# Changing a nanobody against holo-[acyl-carrier-protein] synthase

The target is holo-[acyl-carrier-protein] synthase from Bacillus.

Target sequence: MGIDIQSINEIESSIEKHGLKFLNKIFTSEEIAYCSNKHKPSQHFAARFSAKEAFLKALGTGIGSGFCLKDVVVLNKDSGEPYLTYCNQVNRVVIEKKLKAFVSLSHSLEYSIAQVILEHDLT

Starting nanobody, numbered sequentially along its chain: QVQLVESGGGLVRPGGSLRLSCAASGSTINFYSMGWYRQAPGKQRELVARISITRRIEYADSVKGRFTISRDNAKNAVYLQMNSLKPEDTAVYYCNALLKDIIDIEYWGQGTQVTVSS

Folding the sequences together gives this model.
Amino acid sequence: MGIDIQSINEIESSIEKHGLKFLNKIFTSEEIAYCSNKHKPSQHFAARFSAKEAFLKALGTGIGSGFCLKDVVVLNKDSGEPYLTYCNQVNRVVIEKKLKAFVSLSHSLEYSIAQVILEHDLT
Amino acid sequence: QVQLVESGGGLVRPGGSLRLSCAASGSTINFYSMGWYRQAPGKQRELVARISITRRIEYADSVKGRFTISRDNAKNAVYLQMNSLKPEDTAVYYCNALLKDIIDIEYWGQGTQVTVSS
Repeated sequence: MGIDIQSINEIESSIEKHGLKFLNKIFTSEEIAYCSNKHKPSQHFAARFSAKEAFLKALGTGIGSGFCLKDVVVLNKDSGEPYLTYCNQVNRVVIEKKLKAFVSLSHSLEYSIAQVILEHDLT
Repeated sequence: QVQLVESGGGLVRPGGSLRLSCAASGSTINFYSMGWYRQAPGKQRELVARISITRRIEYADSVKGRFTISRDNAKNAVYLQMNSLKPEDTAVYYCNALLKDIIDIEYWGQGTQVTVSS
């Protein structure tokens, strides 16, 4: 299990200072388009950042620090429910270890929080 | 490459209103900080209003409470609602698009004339 909390204002400040230079390190083009179209984009960016960090924490410290946050992708079902998909080395680990992830997001005015639960997909 | 075309300028009496539009083409404005600038004869170009990709808004002190900037990413457009217009607002108004990346990229429109006169 992994959990992460992010300051919405700190994420917003990084976006305002660095623009796409910051965003492209962490988010895919699809994620950027989704968040930037929301009424409060910084809240949605912070929630996705939290989810990516929570996922890496759930994998554990023994898996190595070579993973990119951009390779953990946060998408939404038609219902609005968030789910994770993966790219590159992260995707290979998820397939090899037969992992299934469950993600939950919440926020206040100042913070976004994410929880990720990993389990083995025995099917 | 982004092309910007302003419209909605014209002649208006003091106290009147105008709505400027900036239509963008060539690329989506989703990733751009969008702004309105103005230049009066014999003066330097000055920022009027700016709206970032996170919807953070900045106004010049001289227009606060009278002007409202907005963006519609689905229509690829930016707007400036100008109320309570004064003769001092007479200028050419320019749309600006700023992409912050490894190298910052900036585009300008041709401008639209706003004249506030009796």

Every structure and every shift in binding described here comes from prediction, not measurement.

## R55Y and D101Y

What happens with tyrosines at binder positions 55, in CDR2, and 101, in CDR3? The variant ranks lower than the parent sequence, here the starting nanobody. Arg55 normally hydrogen-bonds to the backbone of target Ser36 and rests against target Pro41, while Asp101 lies against target Leu20. The variant cannot be placed reliably, so its contacts are unknown.

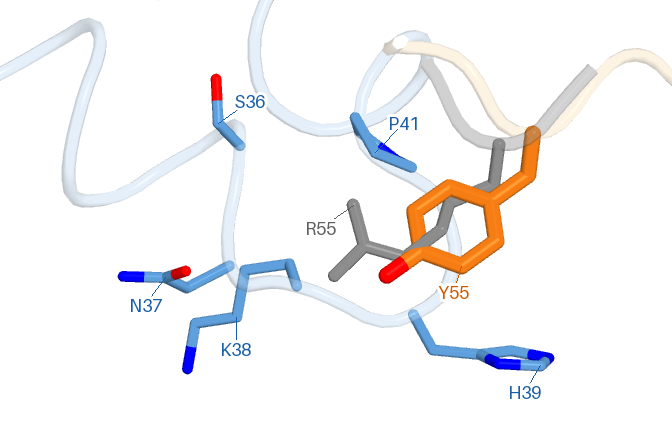
R55Y near target Ser36 and Pro41, with the old side chain gray, the new one orange and target residues blue. Here and below, any dashes link polar atoms that lie close in one sampled model; the text counts only contacts that most of the models share.

## R55S and I102Y

How does serine at binder position 55 fare alongside tyrosine at 102? The pair is computed to be unfavorable. Serine may be too short to replace arginine's bond to target Ser36, and the original Ile102 only grazes target Lys21. The binding arrangement is too uncertain to blame either change.

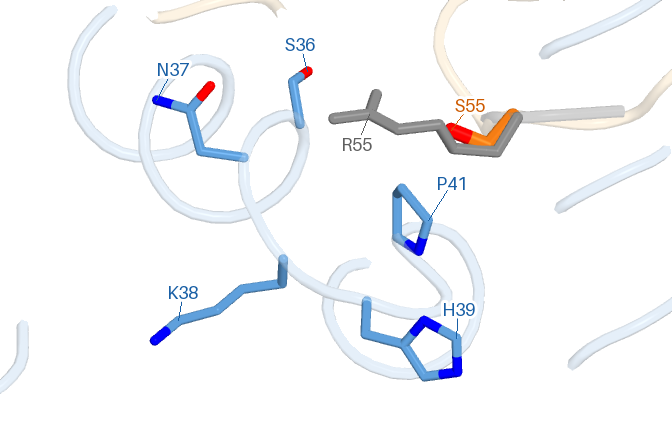
R55S near target Ser36, Lys38 and Pro41.

## N30K and D101V

Can the binder take lysine at 30, in CDR1, and valine at 101? This round's variant is inferior by the score. Asn30 only brushes target Ser36 and Asn37, and Asp101 meets target Leu20. Valine might seem a natural partner for leucine, but no dependable model of the complex emerges.

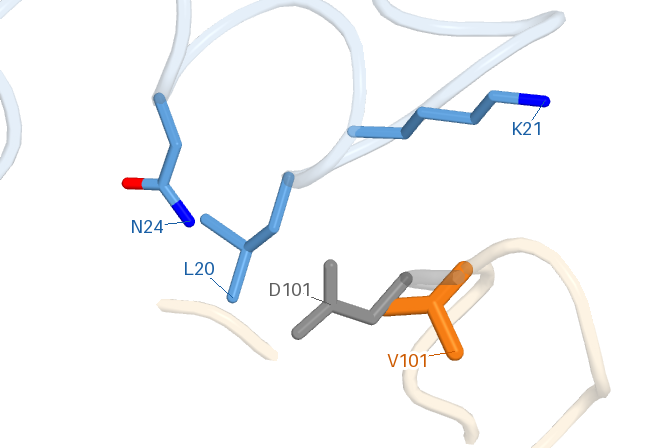
D101V, overlaid on the earlier design's pose, near target Leu20, Lys21 and Asn24.

## S52G and L99R

What follows from glycine at binder position 52 and arginine at 99? The pair is predicted to be highly advantageous and enters the parent sequence. Ser52's hydrogen bond to target Glu16 disappears, but the backbones of binder Ile53 and Thr54 now bond to that glutamate, and Thr54 packs against it. Removing the serine side chain may let the carboxylate settle into CDR2. Arg99 lies against target Leu20 as leucine did, and the credit cannot be divided between the changes.

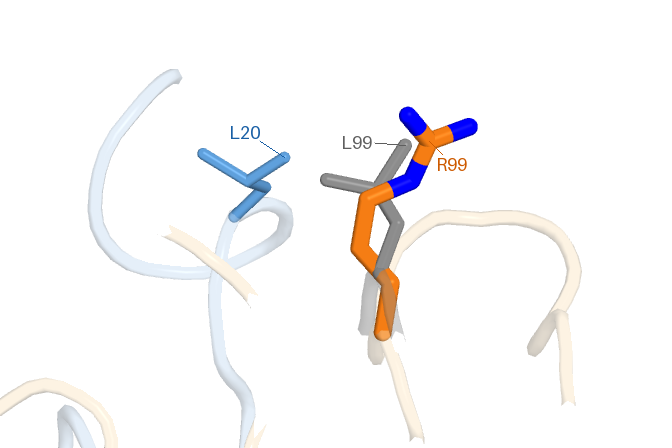
L99R beside target Leu20.

## F31V and I53L

What do valine at binder position 31 and leucine at 53 do together? The variant ranks higher and becomes the parent sequence. Phe31 touched target Leu20, Ile32 and Ser36, whereas Val31 keeps only Leu20. Leu53 preserves isoleucine's contacts with target Ile15 and Glu16. Binder Asn30 gains a hydrogen bond to target Ser36, and framework Asn73 bonds to target Asn37 and the Ser36 backbone. Perhaps losing the bulky ring lets these asparagines approach.

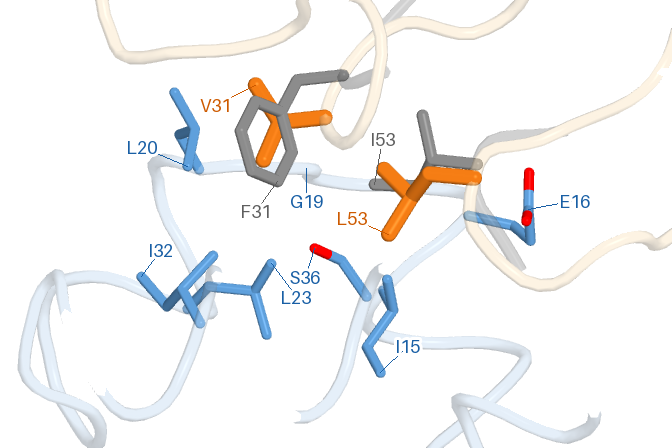
I53L and F31V among target Ile15, Glu16, Leu20, Ile32 and Ser36.

## R55Y and R56H

Can tyrosine and histidine stand in for the arginines at binder positions 55 and 56? The exchange is computed to be strongly unfavorable. Tyr55 still meets target Pro41 but lacks arginine's bonds to the backbone of target Ser36 and Lys38. His56 keeps contact with target Glu16 but loses the salt bridge to target Glu12 and the hydrogen bond to target Ser13. Binder Thr54 gains a bond to Glu12, while Asn73 loses its bond to target Asn37. Arginine's reach and charge probably matter here.

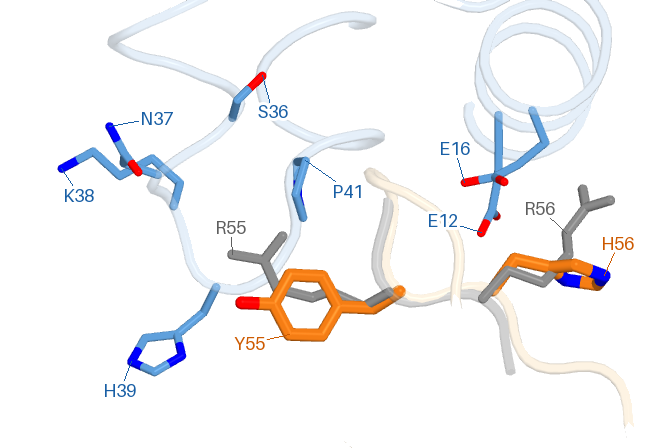
R55Y and R56H near target Glu12, Glu16, Ser36, Lys38 and Pro41.

## R56N and K100T

What about asparagine at binder position 56 with threonine at 100? The result ranks far lower. In the parent sequence, Arg56 pairs with target Glu12, and Lys100 bonds to the backbone of target Glu16 and, through its own backbone, to that of Leu20. Both replacements are shorter and neutral, a possible handicap beside acidic residues, though their placement is uncertain.

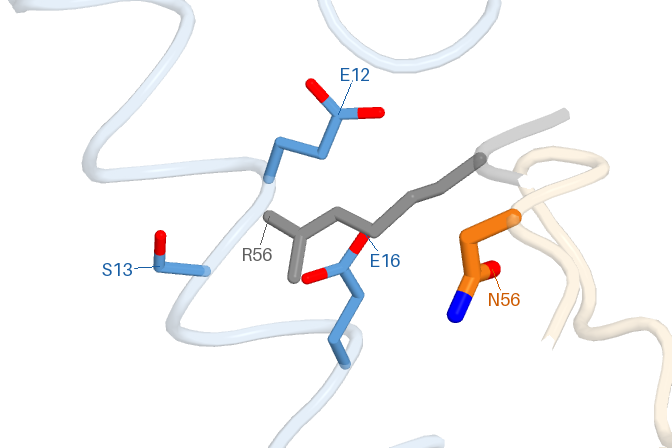
R56N near target Glu12, Ser13 and Glu16.

## L53F and R56Q

How do phenylalanine at binder position 53 and glutamine at 56 compare? They are predicted to be very damaging. Phe53 reaches beyond target Ile15 to Leu23, Ser36 and Phe45, but loses the backbone bond to target Glu16. Gln56 offers target Glu12 a hydrogen bond in place of a salt bridge. Binder Ile102 now packs against target Lys21, while Asn73 releases target Asn37. The extra packing apparently cannot repay the polar losses.

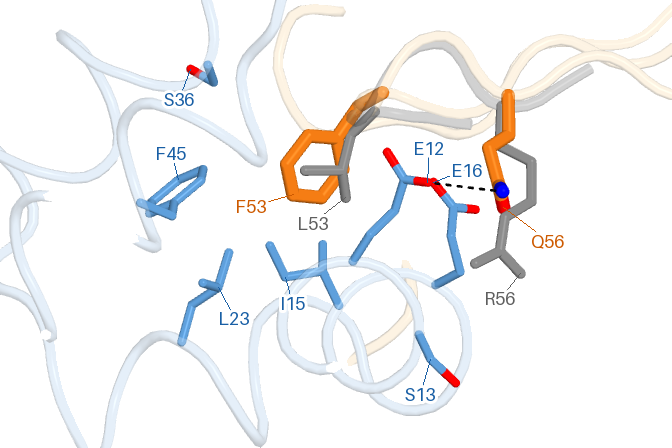
L53F and R56Q near target Glu12, Ile15, Glu16, Leu23 and Phe45.

## G52S and L53I

What if binder positions 52 and 53 return to serine and isoleucine? The reversion is inferior by the score. Ser52 bonds to target Glu16 again and Ile53 still meets target Ile15, but the backbone bonds from binder 53 and 54 to Glu16 vanish, as does Arg56's bond to target Ser13. This fits the idea that serine keeps the glutamate away from the loop backbone.

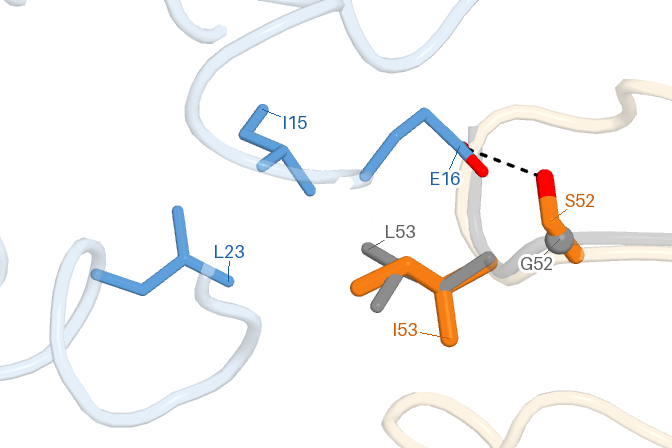
L53I and G52S near target Ile15, Glu16 and Leu23.

## R99S and D101L

Where do serine at binder position 99 and leucine at 101 leave the design? It ranks much lower. Ser99 scarcely reaches target Leu20, against which arginine's long chain lay. Leu101 keeps its own contact with Leu20, but its hydrocarbon side chain cannot reproduce Asp101's hydrogen bond to the backbone of target Lys21. Either loss could contribute.

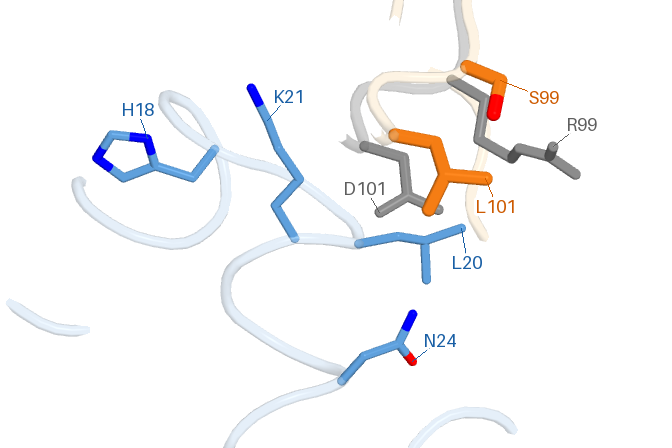
D101L and R99S near target Leu20 and Lys21.

## K100E and D101N

What comes of glutamate at binder position 100 and asparagine at 101? The combination is computed to be highly unfavorable, and its placement is unreliable. Glutamate cannot donate lysine's hydrogen bond to the backbone of target Glu16. Asparagine keeps aspartate's shape but drops its charge, which might weaken the bond to the target Lys21 backbone.

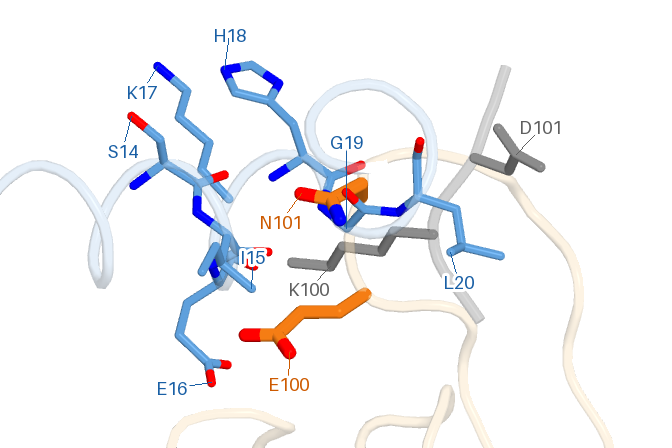
D101N and K100E, overlaid on the earlier design's pose, near target Glu16, His18 and Leu20.

## D101T and I102L

How does the binder respond to threonine at 101 and leucine at 102? The variant is far inferior by the score. Thr101 makes no lasting contact, giving up aspartate's hold on target Leu20 and Lys21, while Leu102 skims Lys21 as isoleucine did. Binder Arg56 also loses its bonds to target Glu12 and Ser13, hinting that CDR3 helps position CDR2.

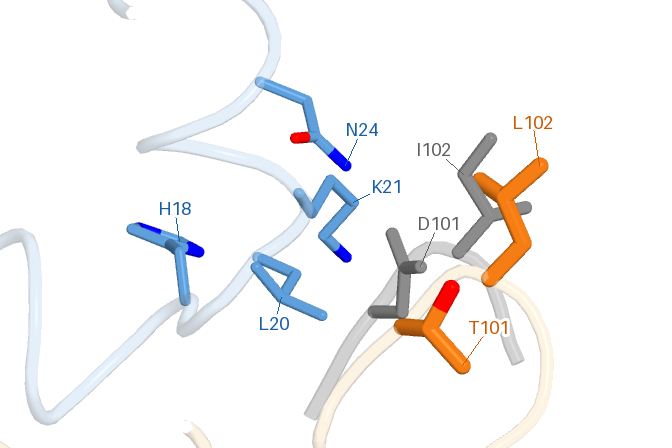
D101T and I102L near target Leu20, Lys21 and Asn24.

## L53I and D101Y

What does isoleucine at binder position 53 do with tyrosine at 101? The pair is predicted to be severely damaging. Ile53 retains leucine's contacts with target Ile15 and Glu16. Tyr101 packs against target Leu20 and Lys21 but lacks aspartate's bond to the Lys21 backbone, making position 101 the likelier cause.

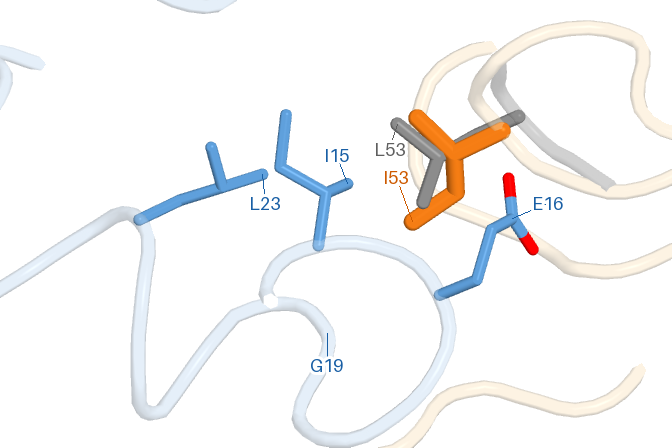
L53I near target Ile15, Glu16 and Leu23.

## G52S and I102D

And serine at binder position 52 with aspartate at 102? This variant ranks lower. Like isoleucine, Asp102 hardly touches target Lys21, despite their opposite charges. Ser52 again bonds to target Glu16, while binder Leu53 and Thr54 lose their backbone bonds to it and Arg56 releases target Ser13. The same losses in both rounds restoring serine suggest that the serine causes them.

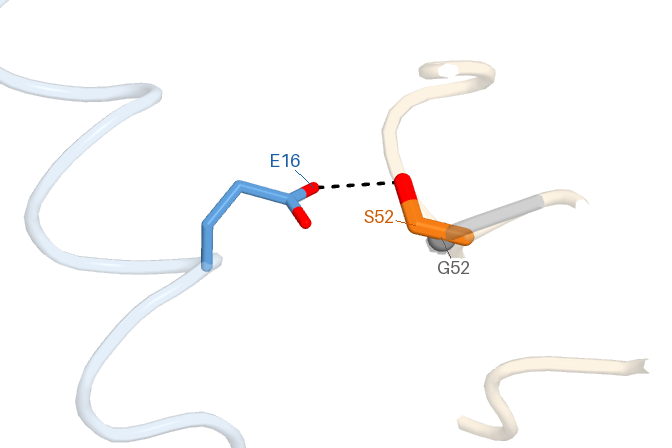
G52S beside target Glu16.

## N30H and T54N

What is the effect of histidine at binder position 30 and asparagine at 54? It is computed to be very unfavorable. Asn30 normally bonds to target Ser36, and Thr54 nestles among target Glu12, Ile15 and Glu16, bonding to Glu16 through both backbone and side chain. Larger residues may fit poorly, but no trustworthy pose confirms this.

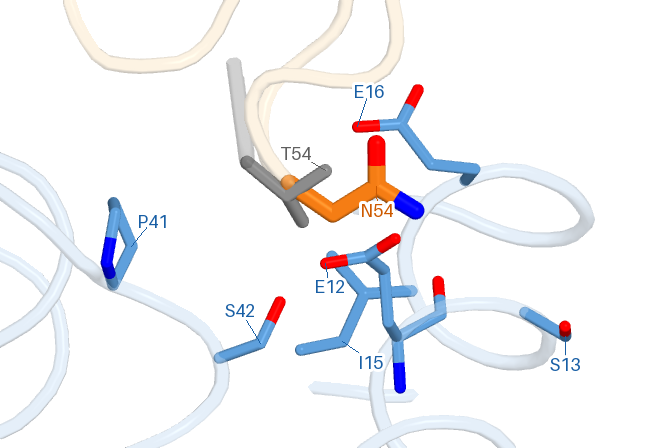
T54N, overlaid on the earlier design's pose, near target Glu12, Ile15 and Glu16.

## R56E and D101T

How does glutamate at binder position 56 combine with threonine at 101? The design ranks far below the parent sequence. Glutamate would put negative charge beside target Glu12 and Glu16, and threonine removes the carboxylate that bonds to the target Lys21 backbone. Both explanations are tentative, since the variant cannot be confidently positioned.

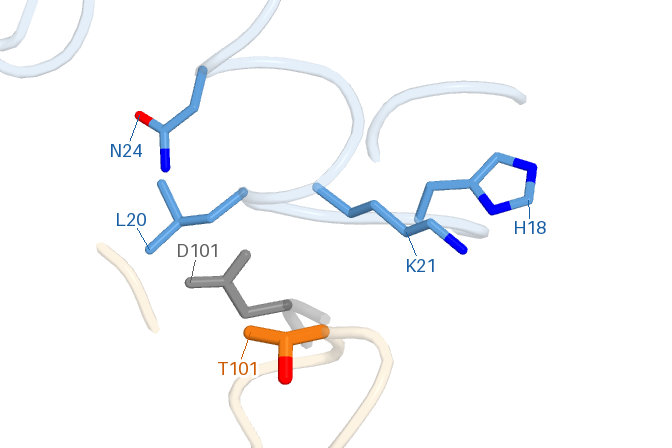
D101T, overlaid on the earlier design's pose, near target Leu20, Lys21 and Asn24.

## What this target wants from a binder

The best design carries F31V, S52G, I53L and L99R. It ranks far higher than the start, with a confidently predicted interface.

Final sequence: QVQLVESGGGLVRPGGSLRLSCAASGSTINVYSMGWYRQAPGKQRELVARIGLTRRIEYADSVKGRFTISRDNAKNAVYLQMNSLKPEDTAVYYCNALRKDIIDIEYWGQGTQVTVSS

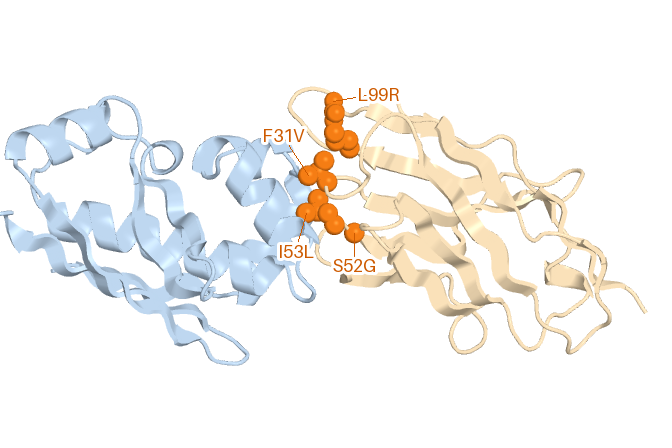
The final complex, with the target pale blue, the binder pale orange and side chains that differ from the start as orange spheres.

The predictions favor a CDR2 that cradles target Glu16: glycine at 52 to leave room, an aliphatic residue at 53 against target Ile15, and threonine at 54. They favor arginines at binder positions 55 and 56, reaching the target's Ser36 and Lys38 backbone and its Glu12 carboxylate, respectively.

Around target Leu20, they favor a compact hydrophobic residue at binder position 31, a long side chain at 99, lysine at 100 for the target Glu16 backbone, and aspartate at 101 for the target Lys21 backbone. Binder Asn30 and Asn73 supply hydrogen bonds around target Ser36 and Asn37.

Since every change came in a pair, individual preferences remain inferences. The predictions argue against restoring serine at binder position 52, removing positive charge at 55, 56 or 100, and trading Asp101's hydrogen bond for hydrophobic bulk.